User: This nanobody is designed against ribonuclease VapC from Actinomycetota. How does it sit?

Target: MAVVVLDSSVLIALLNTSDSHHKACKRFVENSNQSFKISVITLTEVLISPMREGAVVTRRIISALEKRFPDRVAVDEEIAMAAAKIRAHSNLVMPDSIISATALVHSATLVTCDATLAKKHPGAELIR

Starting binder: QVQLQESGGGSVQAGGSLKLSCAASGRNFIIEEMGWFRQAPGQDREFVATIAFYDIIKYADSVKGRFTISRDNAKNTGYLQMNSLKPEDTAVYYCAARVFSSVTGGPLKDYWGQGTQVTVSS

Modelled complex:
């Protein structure tokens, strides 16, 4: 049973029933006995759109994420240094570099709907 | 199918050094992460060190500063340099690798070596 890190594309898909990946991501999360982690940077990415909409939507999303994905990973010095190395060698944008670093530092499988991230993080699981 | 072959174990006096090697063999595989675990008699298997893509390295607190993990990707071989060895480092050391297919990609699969004995006497 592997530990899994989910990126923002998976969380966004779960939160939006009309997202093209919604059913696949829901099936993955609901049928898994895996332990799920998310980076605190993933919270930043997921909350941008709700914060543009307003406080009520934002509170609803924060509450849902706290219930469903309570295991949050801070960006500590170890992850920050790993992210810098990953960015230097892969040219992933900084949020993706931090998420990739979080998965490698925690020996977790990275799961994403983003094909670019999956190509640049060897061994990632791409939800299609 | 991937096989891991460990070498370099043995007996040494406290303060001494040993270097463990783990050679991975098989067809159509890529190592995402390679590492070392150890199990002393009567204890659970414990994490020692891992090295992943981009040379992302982790150590257990008990070995930081004394052990160095490395790898040679061309040879699919990992190494654990163990310096300043203590009697409490006595254990069977297992190599582990997390791999995926170079042809089909994921999913990741875990493979383990059979273990090599390291004994550190006072």

Expert: All structures and binding outcomes here are computed, with no experiment behind them. Numbering is sequential along each chain, not by an antibody scheme.

The binder's CDR2 lies against target helices: Tyr54 meets Ile86 and His89, and Ile56 meets Ala82, Lys85 and Leu104. Binder Glu33, Lys58 and Arg98 hydrogen-bond to target Ser107. Binder Phe53 and Phe100 rest on the target loop around Pro122, and binder Leu108 reaches a strand at Thr109.

User: Binder Leu108 packs on target Thr109. Does p.Leu108Asn favour binding or disfavour it?

Expert: Disfavours it, in the prediction, so the starting design remains the incumbent. No reliable pose emerges. Asparagine may cover the threonine less well than leucine does.

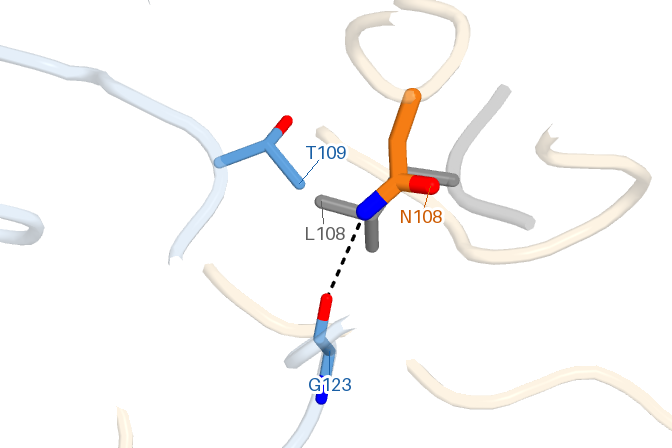
The p.Leu108Asn swap beside target Thr109 and Gly123, with the old side chain gray, the new one orange and target residues blue. Throughout, dashed lines are the polar contacts of just the one model drawn; a bond that most other predictions lack is treated as absent in the text.

User: Binder Phe100 rests on target Pro122 and Gly123. Say whether p.Phe100Pro hurts or helps.

Expert: Neither; predicted binding is about the same, and the incumbent stays. Proline keeps only Gly123, while binder Glu32 picks up target Leu104 and Tyr54 picks up Ser90, perhaps compensating.

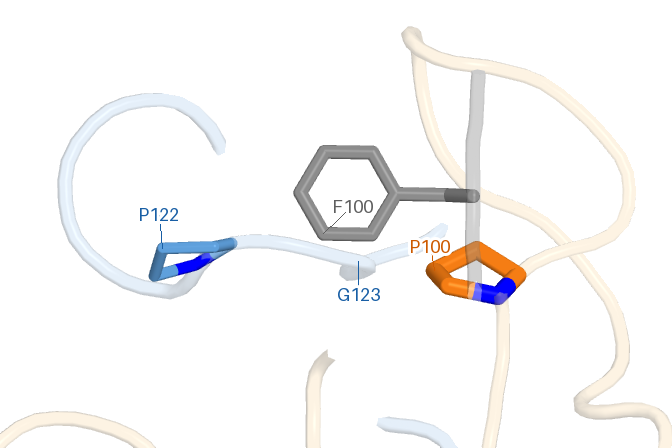
The p.Phe100Pro swap with target Pro122 and Gly123.

User: Binder Tyr54 packs on target Ile86 and His89 and hydrogen-bonds to the Lys120 backbone. Is p.Tyr54Lys worth it?

Expert: Probably not; binding is predicted to fall sharply, and the placement becomes uncertain. A flexible, charged chain likely cannot replace a flat ring with a well-positioned hydroxyl.

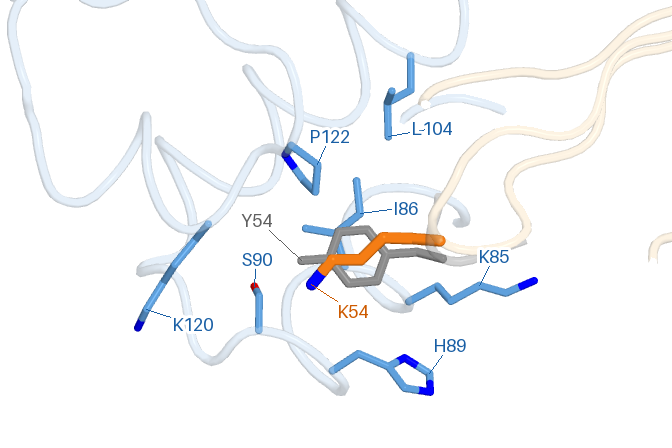
The p.Tyr54Lys variant, overlaid on the earlier pose, near target Ile86, His89 and Lys120.

User: Back to binder Leu108, on target Thr109. Does the p.Leu108Ala variant hold on more tightly?

Expert: Seemingly not; its predicted grip loosens greatly, with no dependable pose. A methyl group is probably too short to cover the threonine.

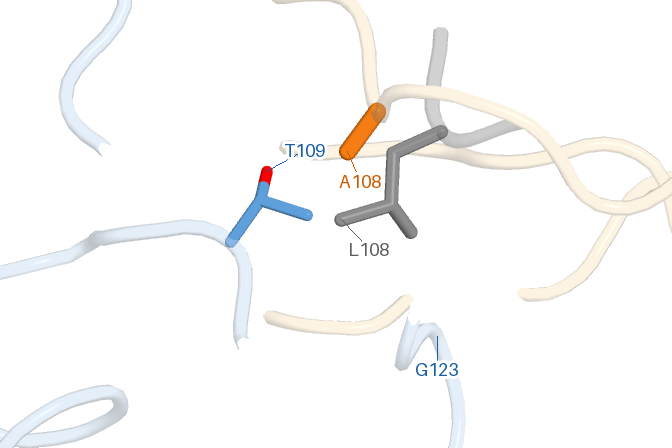
The p.Leu108Ala swap with target Thr109 and Gly123.

User: Binder Glu32, in CDR1, only grazes target Leu104, His121 and Pro122. Tighter or looser after p.Glu32Val?

Expert: Much tighter, as modelled, and this becomes the incumbent. Valine itself just brushes Leu104, Pro122 and Gly123, but the pose shifts. Binder Phe53 gains target Ile86, Tyr54 gains Ser90, and Lys58 forms a salt bridge with Glu78. Lys58 gives up its hydrogen bonds to Val105 and Ser107, and Glu33 its bond to Ser107. Removing a charge beside a largely nonpolar patch may let the binder settle better.

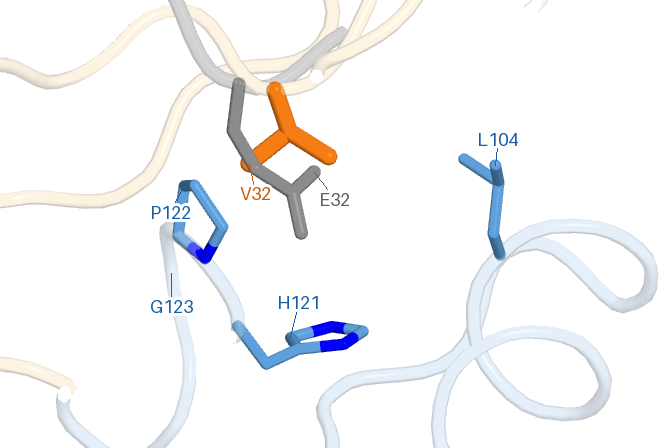
The p.Glu32Val swap near target Leu104, His121, Pro122 and Gly123.

User: Binder Leu108 now packs on target Thr109 and bonds to it through its own backbone. Could p.Leu108Arg cost some grip?

Expert: Yes, the predicted grip loosens considerably. Arginine touches target Thr109 and Gly123 and hydrogen-bonds to the target's Ala108 backbone, but the bond to Thr109 goes, as does binder Pro107's contact with Ala2. Fitting in the long side chain may pull CDR3 out of position.

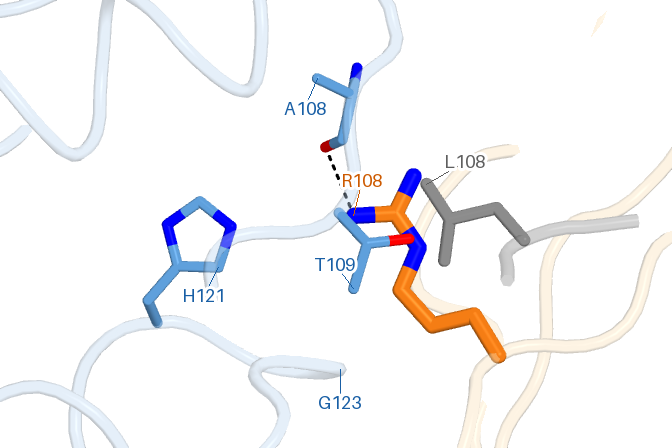
The p.Leu108Arg swap with target Ala108, Thr109 and Gly123.

User: Binder Lys58 has its salt bridge with target Glu78. Does p.Lys58Ile favour binding or disfavour it?

Expert: It is predicted to disfavour it. Isoleucine packs on target Val105 but cannot pair with Glu78, and binder Leu108 loses its backbone bond to Thr109. The added nonpolar contact apparently does not repay these losses.

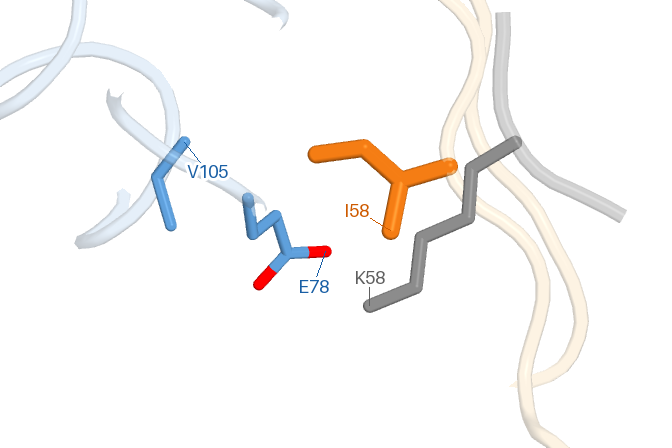
The p.Lys58Ile swap with target Glu78 and Val105.

User: In the incumbent, binder Phe100 lies on target Gly123 and Ala124. Say whether p.Phe100Leu hurts or helps.

Expert: It hurts predicted binding. Leucine sits on Pro122 instead, and binder Arg98 loses target Ser107. Since proline was tolerated in the earlier design and kept Gly123, where the residue sits may matter more than aromaticity.

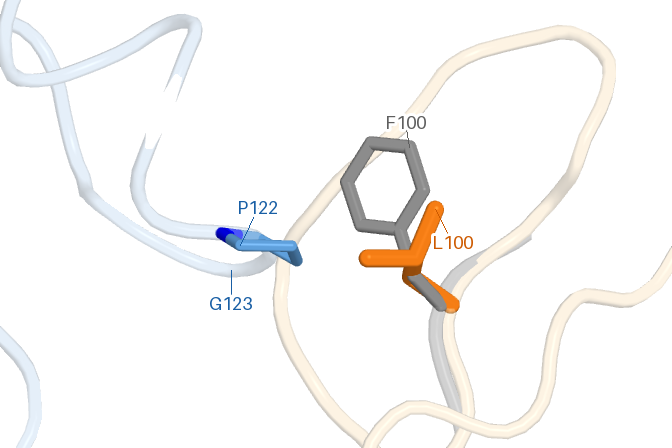
The p.Phe100Leu swap near target Pro122 and Gly123, with the old binder overlaid on the new pose.

User: Consider p.Phe53Pro, p.Phe100Tyr and p.Leu108Ala together. Binder Phe53 touches target Ile86, Leu104, His121 and Pro122, Phe100 touches Gly123 and Ala124, and Leu108 holds Thr109. Worth it?

Expert: Probably not; a steep fall in binding is predicted, without a trustworthy pose. Ala108 is a suspect, having fared badly alone in the starting binder, but this trial cannot separate the swaps.

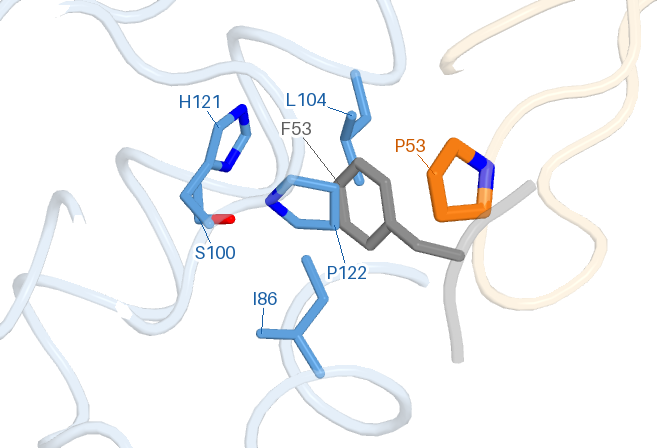
The p.Phe53Pro swap near target Ile86, Leu104, His121 and Pro122.

User: Binder Tyr54 now contacts target Ile86, His89 and Ser90, and bonds to the Lys120 backbone. Does p.Tyr54Trp hold on more tightly?

Expert: Seemingly not; the modelled grip is far weaker and the binder finds no clear position. Aromaticity alone seems insufficient: tryptophan is bulkier and lacks the hydroxyl.

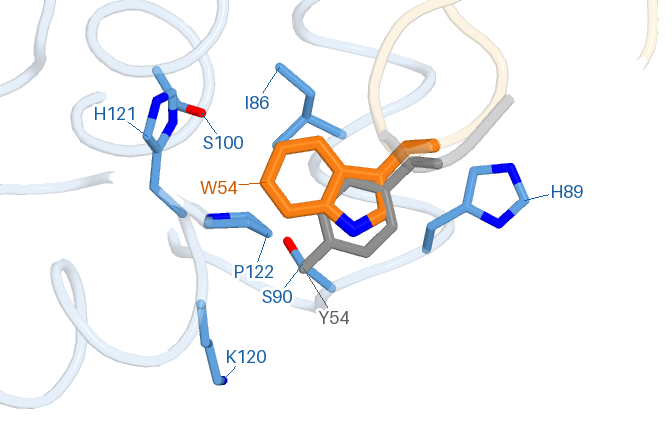
The p.Tyr54Trp swap with target Ile86, His89, Ser90 and Lys120.

User: Take the same tyrosine, with the same contacts. Tighter or looser after p.Tyr54Asp?

Expert: Far looser, by prediction, and again the pose is unresolved. Aspartate is short and charged, probably a poor partner for target Ile86. With lysine and tryptophan, it suggests a site that needs tyrosine's combination of shape and hydrogen bonding.

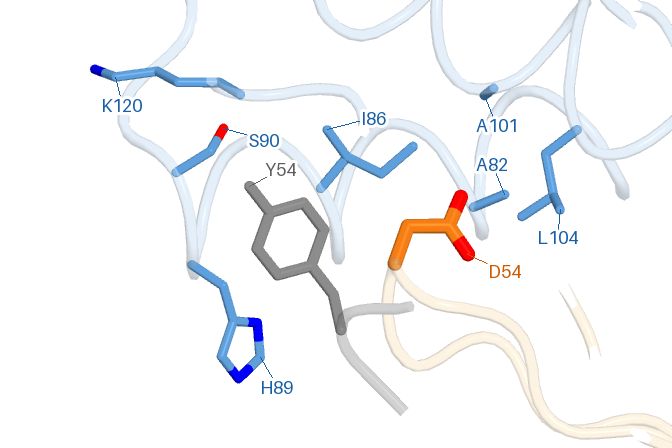
The p.Tyr54Asp variant, overlaid on the earlier pose, near target Ile86, His89, Ser90 and Lys120.

User: Binder Phe53 packs on target Ile86, Leu104, His121 and Pro122. Could p.Phe53Ser cost some grip?

Expert: Yes, the computed grip loosens. Serine keeps only Leu104 and Pro122. Binder Ile56 loses target Ile86 and Lys58 loses its salt bridge, though Glu33 and Lys58 regain hydrogen bonds to Ser107 and Val105. A small polar group may suit this nonpolar patch poorly.

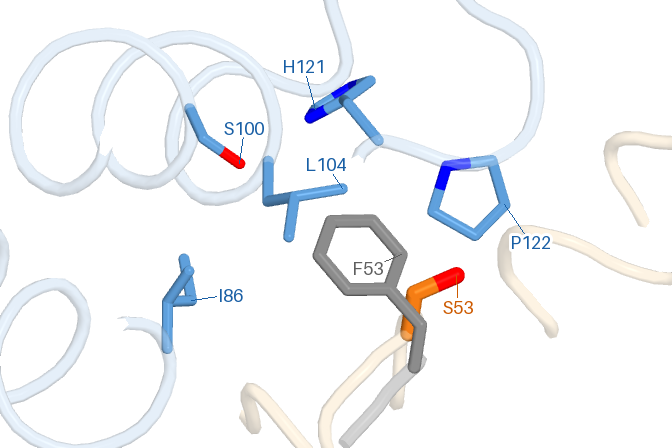
The p.Phe53Ser swap with target Ile86, Leu104, His121 and Pro122.

User: Binder Phe53 covers that patch, Ile56 touches target Ala82, Lys85, Ile86 and Leu104, and Arg98 packs against and bonds to Ser107. Do p.Phe53His, p.Ile56Leu and p.Arg98Ile together favour binding or disfavour it?

Expert: They strongly disfavour it in the model, which offers no credible pose. Added polarity, altered branching or a lost hydrogen bond could each contribute, so no single swap takes the blame.

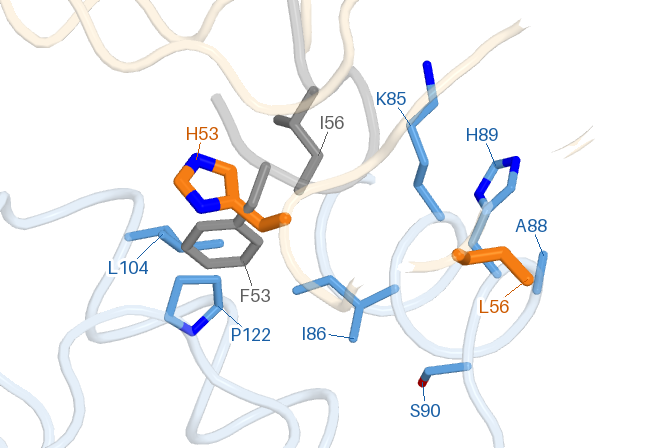
The p.Phe53His and p.Ile56Leu swaps near target Lys85, Ile86, Leu104 and Pro122.

User: Binder Leu108 still has its packing and backbone bond with target Thr109. Say whether p.Leu108His hurts or helps.

Expert: It helps predicted binding, and joins Val32 in the new incumbent. Histidine keeps both interactions and adds a hydrogen bond to the target's Gly123 backbone, while binder Phe100 gains Glu125. The compact ring seems to supply coverage that alanine and asparagine lack, without arginine's disruptive length.

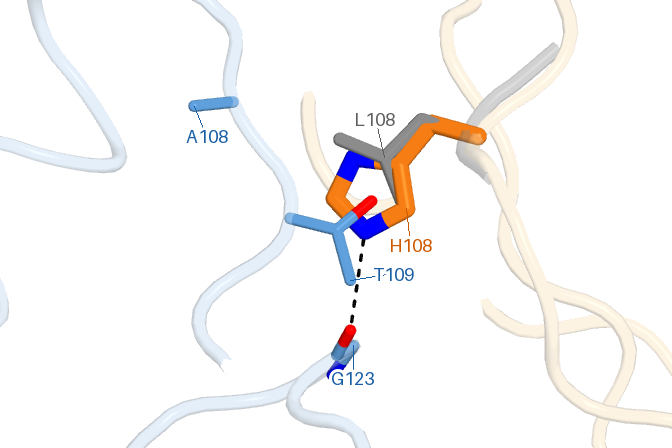
The p.Leu108His swap with target Ala108, Thr109 and Gly123.

User: Binder Phe53 retains its patch, Ser101 has no stable target contact, and Pro107 touches target Ala2. Are p.Phe53Pro, p.Ser101Asp and p.Pro107Ile together worth it?

Expert: Probably, yes. A gain in binding is predicted, and all three carry forward. Ile107 packs on target Val4, Phe28, Gln34 and Thr109. Pro53 keeps only Leu104 and Pro122, and Asp101 makes no lasting contact. Binder Glu33 and Lys58 recover hydrogen bonds to Ser107 and Val105, while Ile56 loses Lys85. Isoleucine's broader packing is a plausible cause, but none of the swaps is isolated.

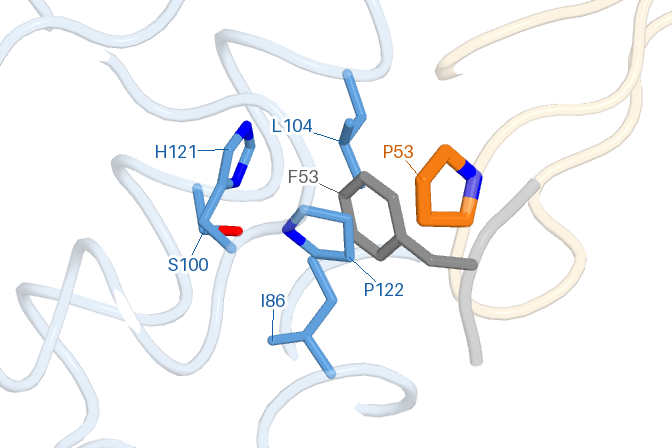
The p.Phe53Pro swap beside target Ile86, Leu104, His121 and Pro122.

User: Which design is best overall?

Expert: The last incumbent, carrying p.Glu32Val, p.Phe53Pro, p.Ser101Asp, p.Pro107Ile and p.Leu108His. It is predicted to bind far better than the start, with a confidently modelled interface.

Final binder: QVQLQESGGGSVQAGGSLKLSCAASGRNFIIVEMGWFRQAPGQDREFVATIAPYDIIKYADSVKGRFTISRDNAKNTGYLQMNSLKPEDTAVYYCAARVFDSVTGGIHKDYWGQGTQVTVSS

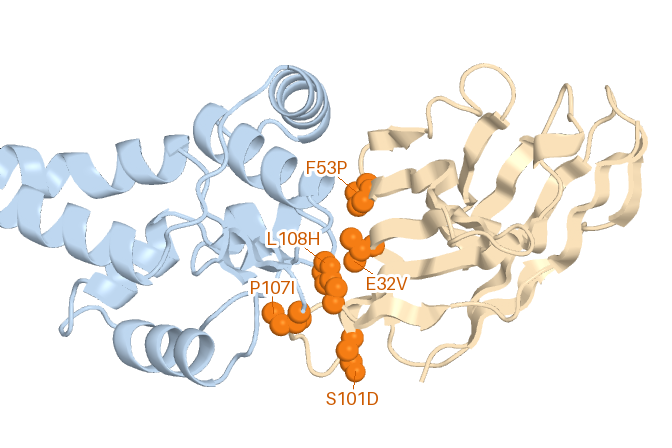
The whole final complex, with the target pale blue, the binder pale orange and side chains that differ from the start as orange spheres.

User: What does this target want from a binder?

Expert: In CDR2, the predictions favour tyrosine at 54, against target Ile86 and His89 and bonded to the Lys120 backbone, and lysine at 58, paired with Glu78. Nonpolar residues at 53 and 56 cover target Leu104 and its surroundings, though Pro53 appears only in combinations. In CDR1, they favour valine over glutamate at 32.

In CDR3, they favour histidine at 108, linking target Thr109 and Gly123, and a residue at 100 that stays on Gly123. Isoleucine at 107, against Val4 and Phe28, looks useful, although its own share is unknown.

They argue against lysine, aspartate or tryptophan at 54, serine at 53, isoleucine at 58, leucine at 100, and alanine, asparagine or arginine at 108.